Side-chain requirements of a nanobody directed against a Streptomyces metalloprotease

The target is a Streptomyces protein annotated as a metalloprotease, and the sequence used may represent only one domain. Its site comprises loops bearing F11, T12, V50, P51, D52 and D73, strand residues R7, R16 and F54, and a helix carrying T85, L88 and K89. None of the binders described here has been made or assayed, so structures and outcomes alike are computed.

Target sequence: MRIEIRRTGGFTGIERRAEVDTSGRPDAGDWHTLTEQAVATAPGTPPAGVPDGFRYQITVEDQGRSRTVYCADPRLTDEQRELITRVLKEGA

Starting nanobody: EVQLVESGGGLVQAGGSLRLFCAASGFTIRTADMAWLRQAPGKRREWVALIQYKIVDEYADSVKDRFTISRDNAKNTVSLQMNSLKPEDTAIYFCARIGYDTSTLWGQGTQVTVSS

This is the structural model for those sequences.
């Protein structure tokens, strides 16, 4: 499974992009669970957010299937925050 | 009722260190996204450091590896540790709460002056 995070907008105005490939990882199951929890409630279209807040695009590619969902400040779930953090810290 | 108050500014020699504090009242900083900005004379206010709840800390390139943002939930404060200070770091430093409402919440600012 591949997970891409794209952060735009926000106070800095600087786009961040990172991705993780979970294939063959010993923690792949944890990644699958977290990713499904994070995307379950996220819309398929960008929310409005707030002027100084960040917007996040989450793209998940698994077994030839691709799905893109969105979330934004101030309404991020804990699972969304955790997924974003792990991808930005561990990804390339 | 809701406010931010900066402190810890002052005069410091180049190469020195200073720690700024931002005290929040009327809300808890535990889950808030917080930032430090600065404004030098005759320049626009620029972003310095960002701390996001359960996300990453981030820094402007000009201060990276010299400044550290942190939060103290017990004191309801955010701080900025500034090391290896340069004359170009001279500015009024502002604390802000971001990503919450249609308006950014600002403090009044604290002056930092770095002499050579």

Each chain is numbered sequentially, without an antibody numbering scheme. All substitutions are in the nanobody, and each mutant is compared with the parent sequence, the best design up to that point.

The binder bearing D33N, Q52M and S103P is predicted to underperform the parent sequence by a wide margin. In the parent, binder D33 lies near the like-charged target D73, Q52 touches target F54 and hydrogen-bonds to target Y56, and S103 has no steady partner. The mutant cannot be placed reliably. Methionine would forfeit the hydrogen bond and proline could distort CDR3, but these effects cannot be separated.

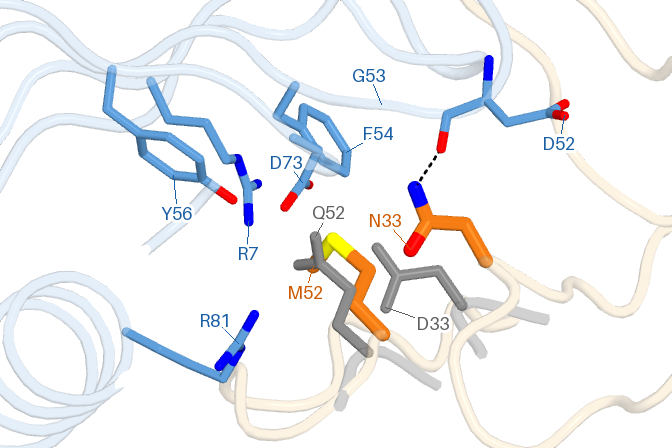
Q52M and D33N near target F54, Y56 and D73, with old side chains in gray, new ones in orange and target residues in blue. The close-ups each come from a single predicted structure, whose polar contacts are dashed; the text follows the consensus of the predictions, so the two can differ.

For the I98Q variant, the predicted strength of binding grows. Isoleucine in this CDR3 position touches target F11 and D52. Glutamine keeps both, reaches target G10 and F54, and hydrogen-bonds to the F11 backbone. Its length and polar tip apparently outweigh the loss of a salt bridge between binder K54 and target D78. I98Q is carried forward.

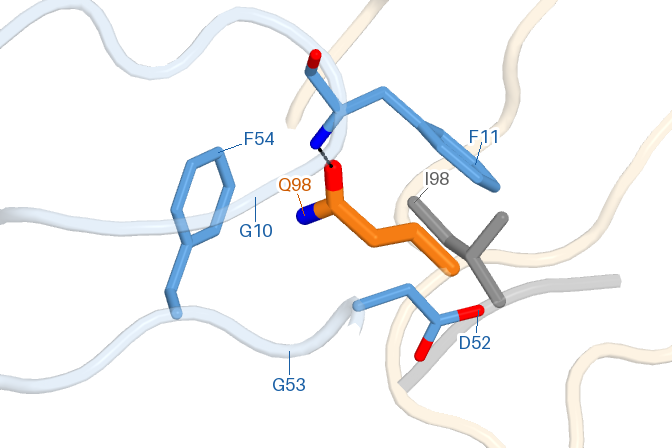
I98Q among target G10, F11, D52 and F54.

The modelled interaction between the target and the L50Y variant suffers. Binder L50, in CDR2, rests against target T12 and F54, whereas the tyrosine mutant has no dependable placement. The ring may be too bulky for this space.

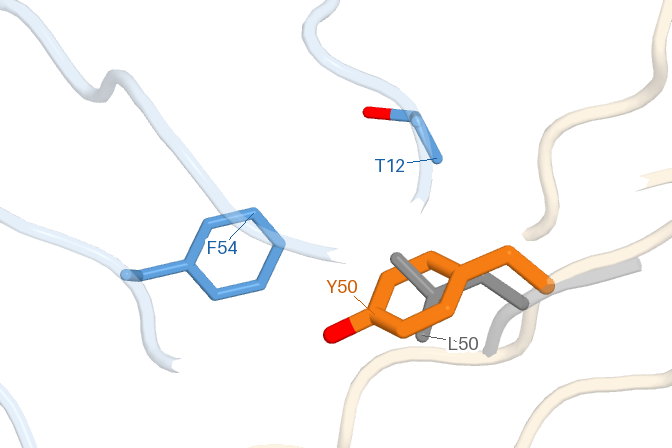
L50Y beside target T12 and F54.

The binder bearing L50P, Y53N and E58F is expected to fall far below the parent sequence. The substitutions replace the leucine beside target F54, a tyrosine touching target T85 and a glutamate salt-bridged to target R7. No credible complex emerges, and either the lost charge pair or a proline in the strand could contribute.

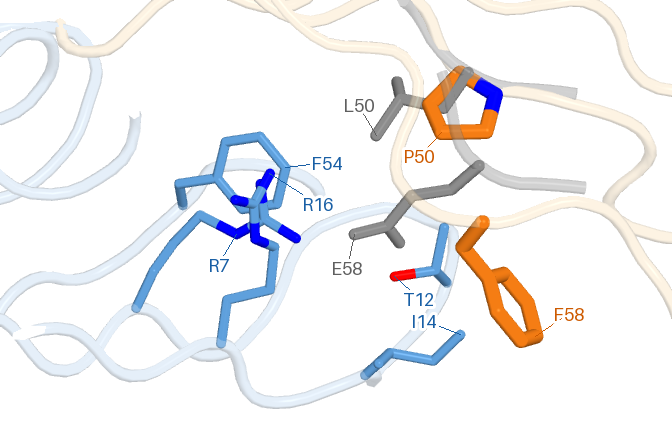
E58F and L50P laid onto the parent's pose, near target R7, T12, R16 and F54.

For the Q98Y variant, predicted binding persists at about the same strength. Tyrosine retains target F11, D52 and F54 but gives up G10 and the backbone hydrogen bond, while binder K54 regains its salt bridge. That hydrogen bond therefore seems replaceable. The parent keeps Q98.

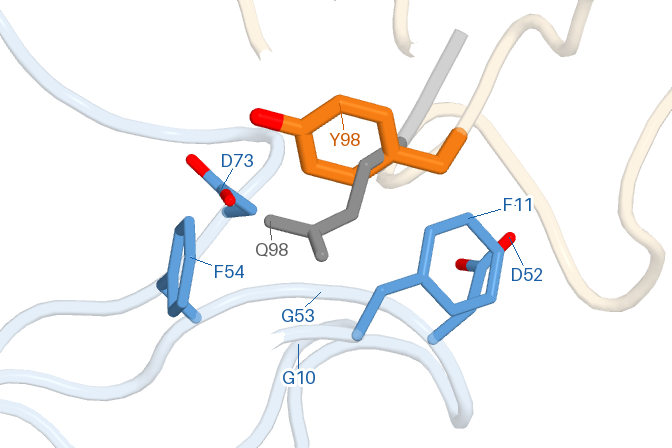
Q98Y among target G10, F11, D52 and F54.

The computed interaction with the Q98N variant weakens. Asparagine offers the same amide on a shorter side chain, and of glutamine's partners it retains only target F11, while the whole binder shifts. Together with the tyrosine result, this suggests that reaching as far as target F54 matters more than the amide itself.

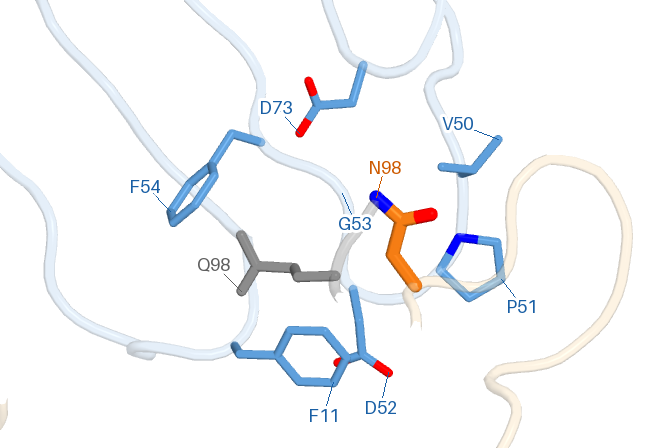
Q98N near target F11, D52 and F54.

The binder bearing V56I, R97S and G99D is predicted to perform far worse than the parent sequence. Binder V56 and R97 only graze target R16 and D52, respectively, but the G99 backbone hydrogen-bonds to D52. The mutant's position is unresolved. Removing a positive charge and adding a negative one beside this target aspartate plausibly causes repulsion.

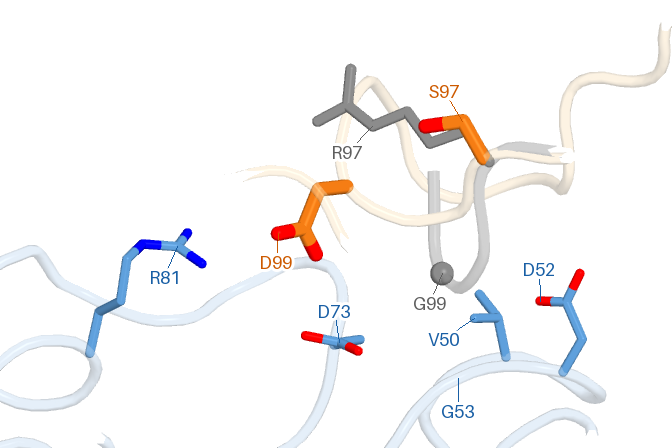
G99D and R97S laid onto the parent's pose, near target D52 and D73.

For the variant combining D33N, A35P and V56P, the expected strength of binding increases. Binder N33 keeps the contact with target F54 without placing a negative charge near target D73. P35 lies against target F11, as alanine did, and P56 meets target K89, where valine only brushed R16. Charge relief and a stiffer backbone may both help, although this mutant cannot apportion the credit. All three substitutions are retained.

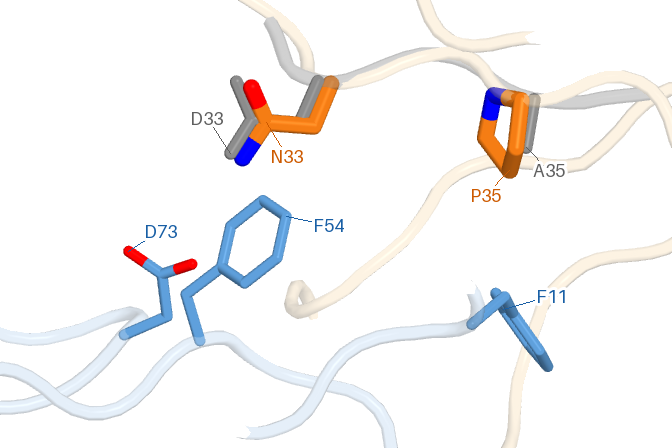
D33N and A35P near target F11, F54 and D73.

The predicted interaction with the variant carrying P35A and Q98I suffers severely. In the parent, both binder residues touch target F11, and Q98 also reaches G10 and F54. Reverting them leaves no trustworthy model, consistent with their jointly supporting the interface around F11.

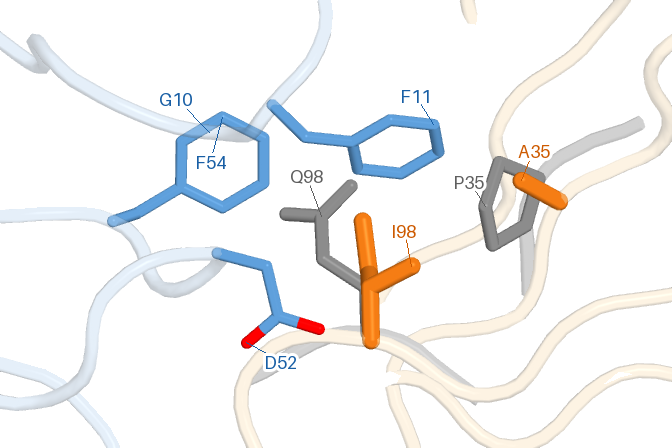
Q98I and P35A near target G10, F11, D52 and F54.

The binder bearing D101S and T102Y is predicted to outperform the parent sequence. Both original residues skim target V50 and P51. Serine remains peripheral, but tyrosine settles against this nonpolar pair, a natural partner for an aromatic ring. Removing an acid near target D52 may also help. Both substitutions enter the parent sequence.

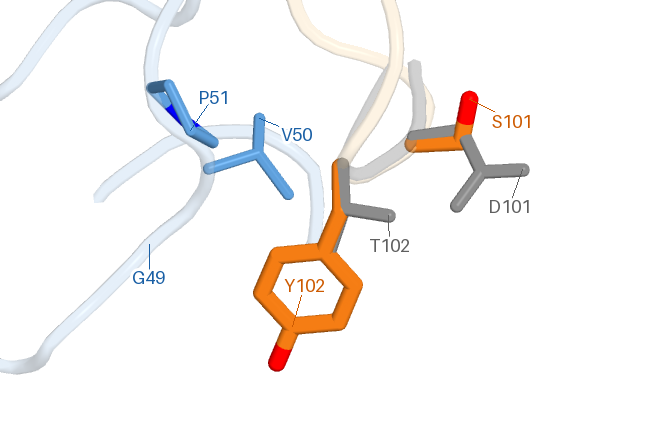
T102Y and D101S beside target G49, V50 and P51.

For the variant with Y102T and S103G, modelled binding strength shrinks. Threonine and glycine make only glancing contact with target V50 and P51, where tyrosine sat firmly. Binder Q98 and G99 also lose their contacts with target D52, so the cost need not arise from the missing ring alone.

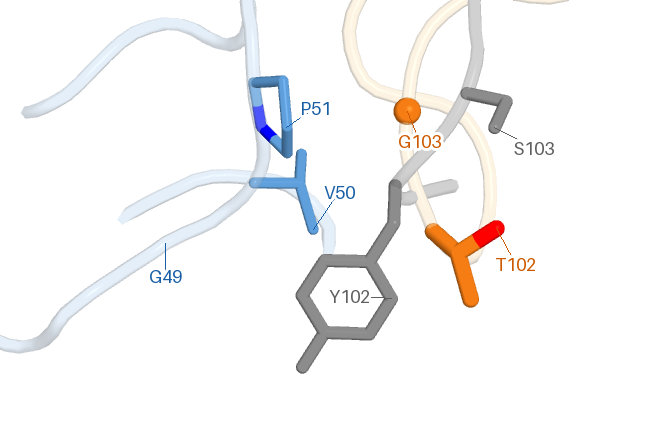
Y102T and S103G beside target V50 and P51.

The interaction with the variant carrying L50G, Y100E and T104S is computed to deteriorate sharply. In the parent, binder L50 touches target F54, Y100 lies loosely by target V50, D52 and P74, and T104 hydrogen-bonds to D52. No reliable arrangement is found for the mutant. Glycine removes a hydrophobic side chain and glutamate adds charge near D52, and either might be costly.

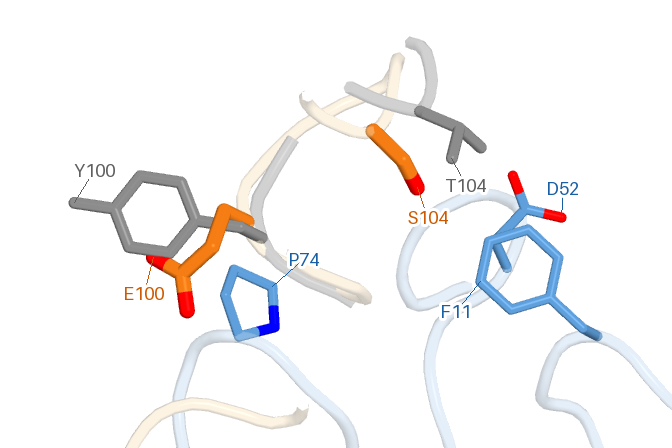
Y100E and T104S near target F11, D52 and P74.

The binder bearing S103G alone is expected to underperform the parent sequence. Although serine makes no steady contact, its replacement separates binder Q98 and G99 from target D52 and binder Y102 from target P51. Glycine, which only grazes that loop, probably loosens CDR3. This could also account for the decline seen alongside Y102T, leaving the tyrosine's own contribution uncertain.

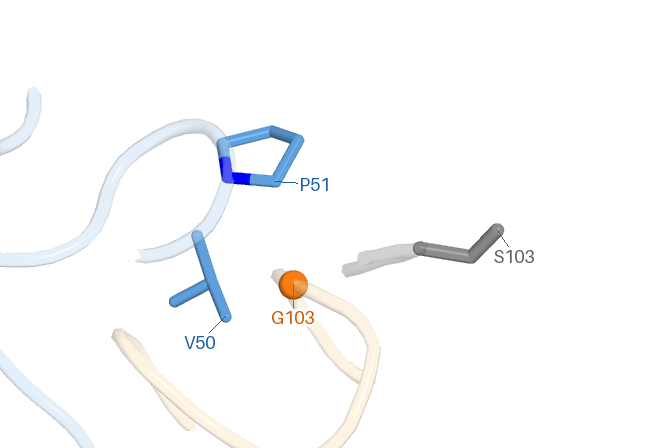
S103G beside target V50 and P51.

For the variant with T31R and A32L, the predicted strength of binding holds roughly level. Neither CDR1 position engages the target steadily before or after, which presumably explains the tolerance for larger side chains. The parent is unchanged.

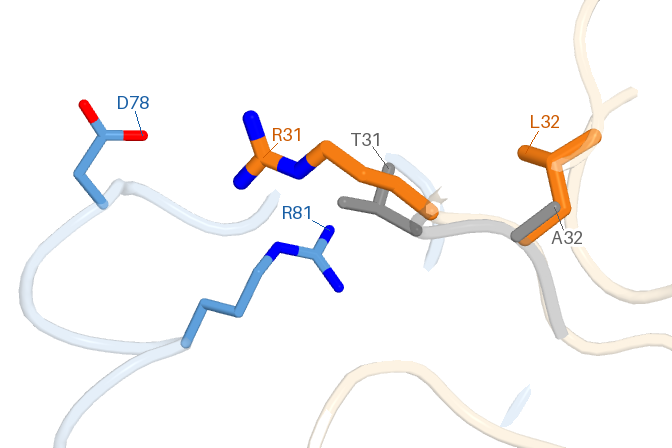
T31R and A32L, with target D78 and R81.

The modelled interaction with the P35A variant suffers. Alanine touches target F11 just as proline does, and binder Q98 even recovers its hydrogen bond to the F11 backbone. The contacts do not explain the decline, but this single reversion supports a contribution from proline, perhaps through backbone rigidity.

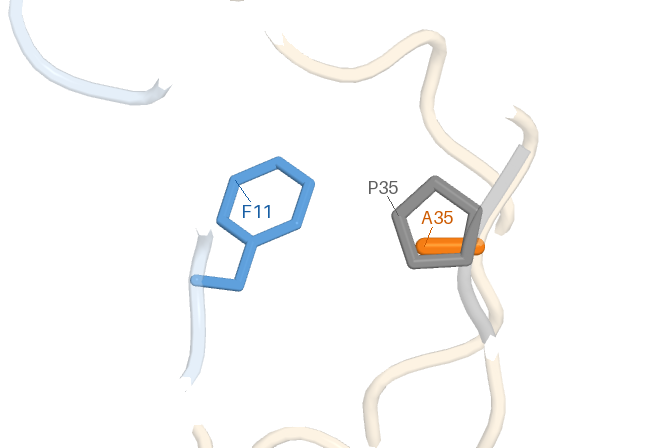
P35A beside target F11.

The binder bearing I55Q and Q98R is predicted to fall well short of the parent sequence. Binder I55 rests on target T85 and L88, and Q98 lies among target F11, D52 and F54. The mutant cannot be positioned with confidence. A polar group on the helix or a charge between the aromatic rings could be responsible.

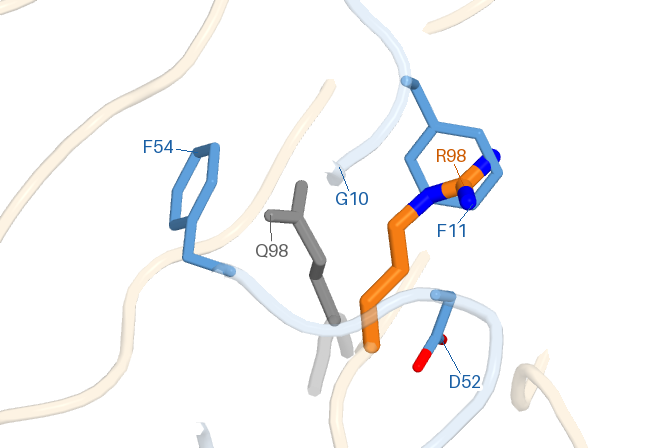
Q98R laid onto the parent's pose, near target G10, F11, D52 and F54.

The best design overall carries D33N, A35P, V56P, I98Q, D101S and T102Y. It is predicted to bind far better than the starting nanobody, although its modelled interface is only moderately confident.

Final nanobody: EVQLVESGGGLVQAGGSLRLFCAASGFTIRTANMPWLRQAPGKRREWVALIQYKIPDEYADSVKDRFTISRDNAKNTVSLQMNSLKPEDTAIYFCARQGYSYSTLWGQGTQVTVSS

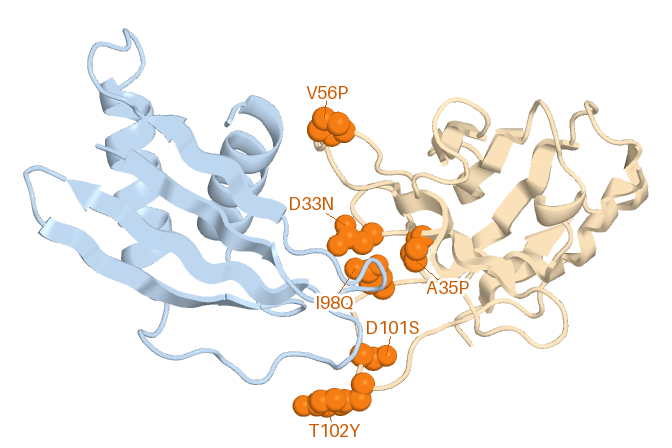
The final complex, with the target in pale blue, the binder in pale orange and side chains that differ from the start as orange spheres.

The predictions favor a binder that surrounds target F11 with nonpolar side chains, here P35, L37, W47 and W106, and places a long, uncharged residue at position 98, either glutamine or tyrosine, within reach of target F54. Leucine at binder position 50 suits F54, and isoleucine at 55 covers target T85 and L88. Binder G99 and T104 hydrogen-bond to target D52, while binder Q52 pairs with target R7, and E58 with R7 and R16. Tyrosine at 102 fits target V50 and P51, though its benefit is not isolated. The predictions disfavor tyrosine at binder position 50, asparagine or isoleucine at 98, alanine at 35 and glycine at 103. Acidic side chains near target D52 and D73 also appear best avoided, although that evidence comes only from combined substitutions.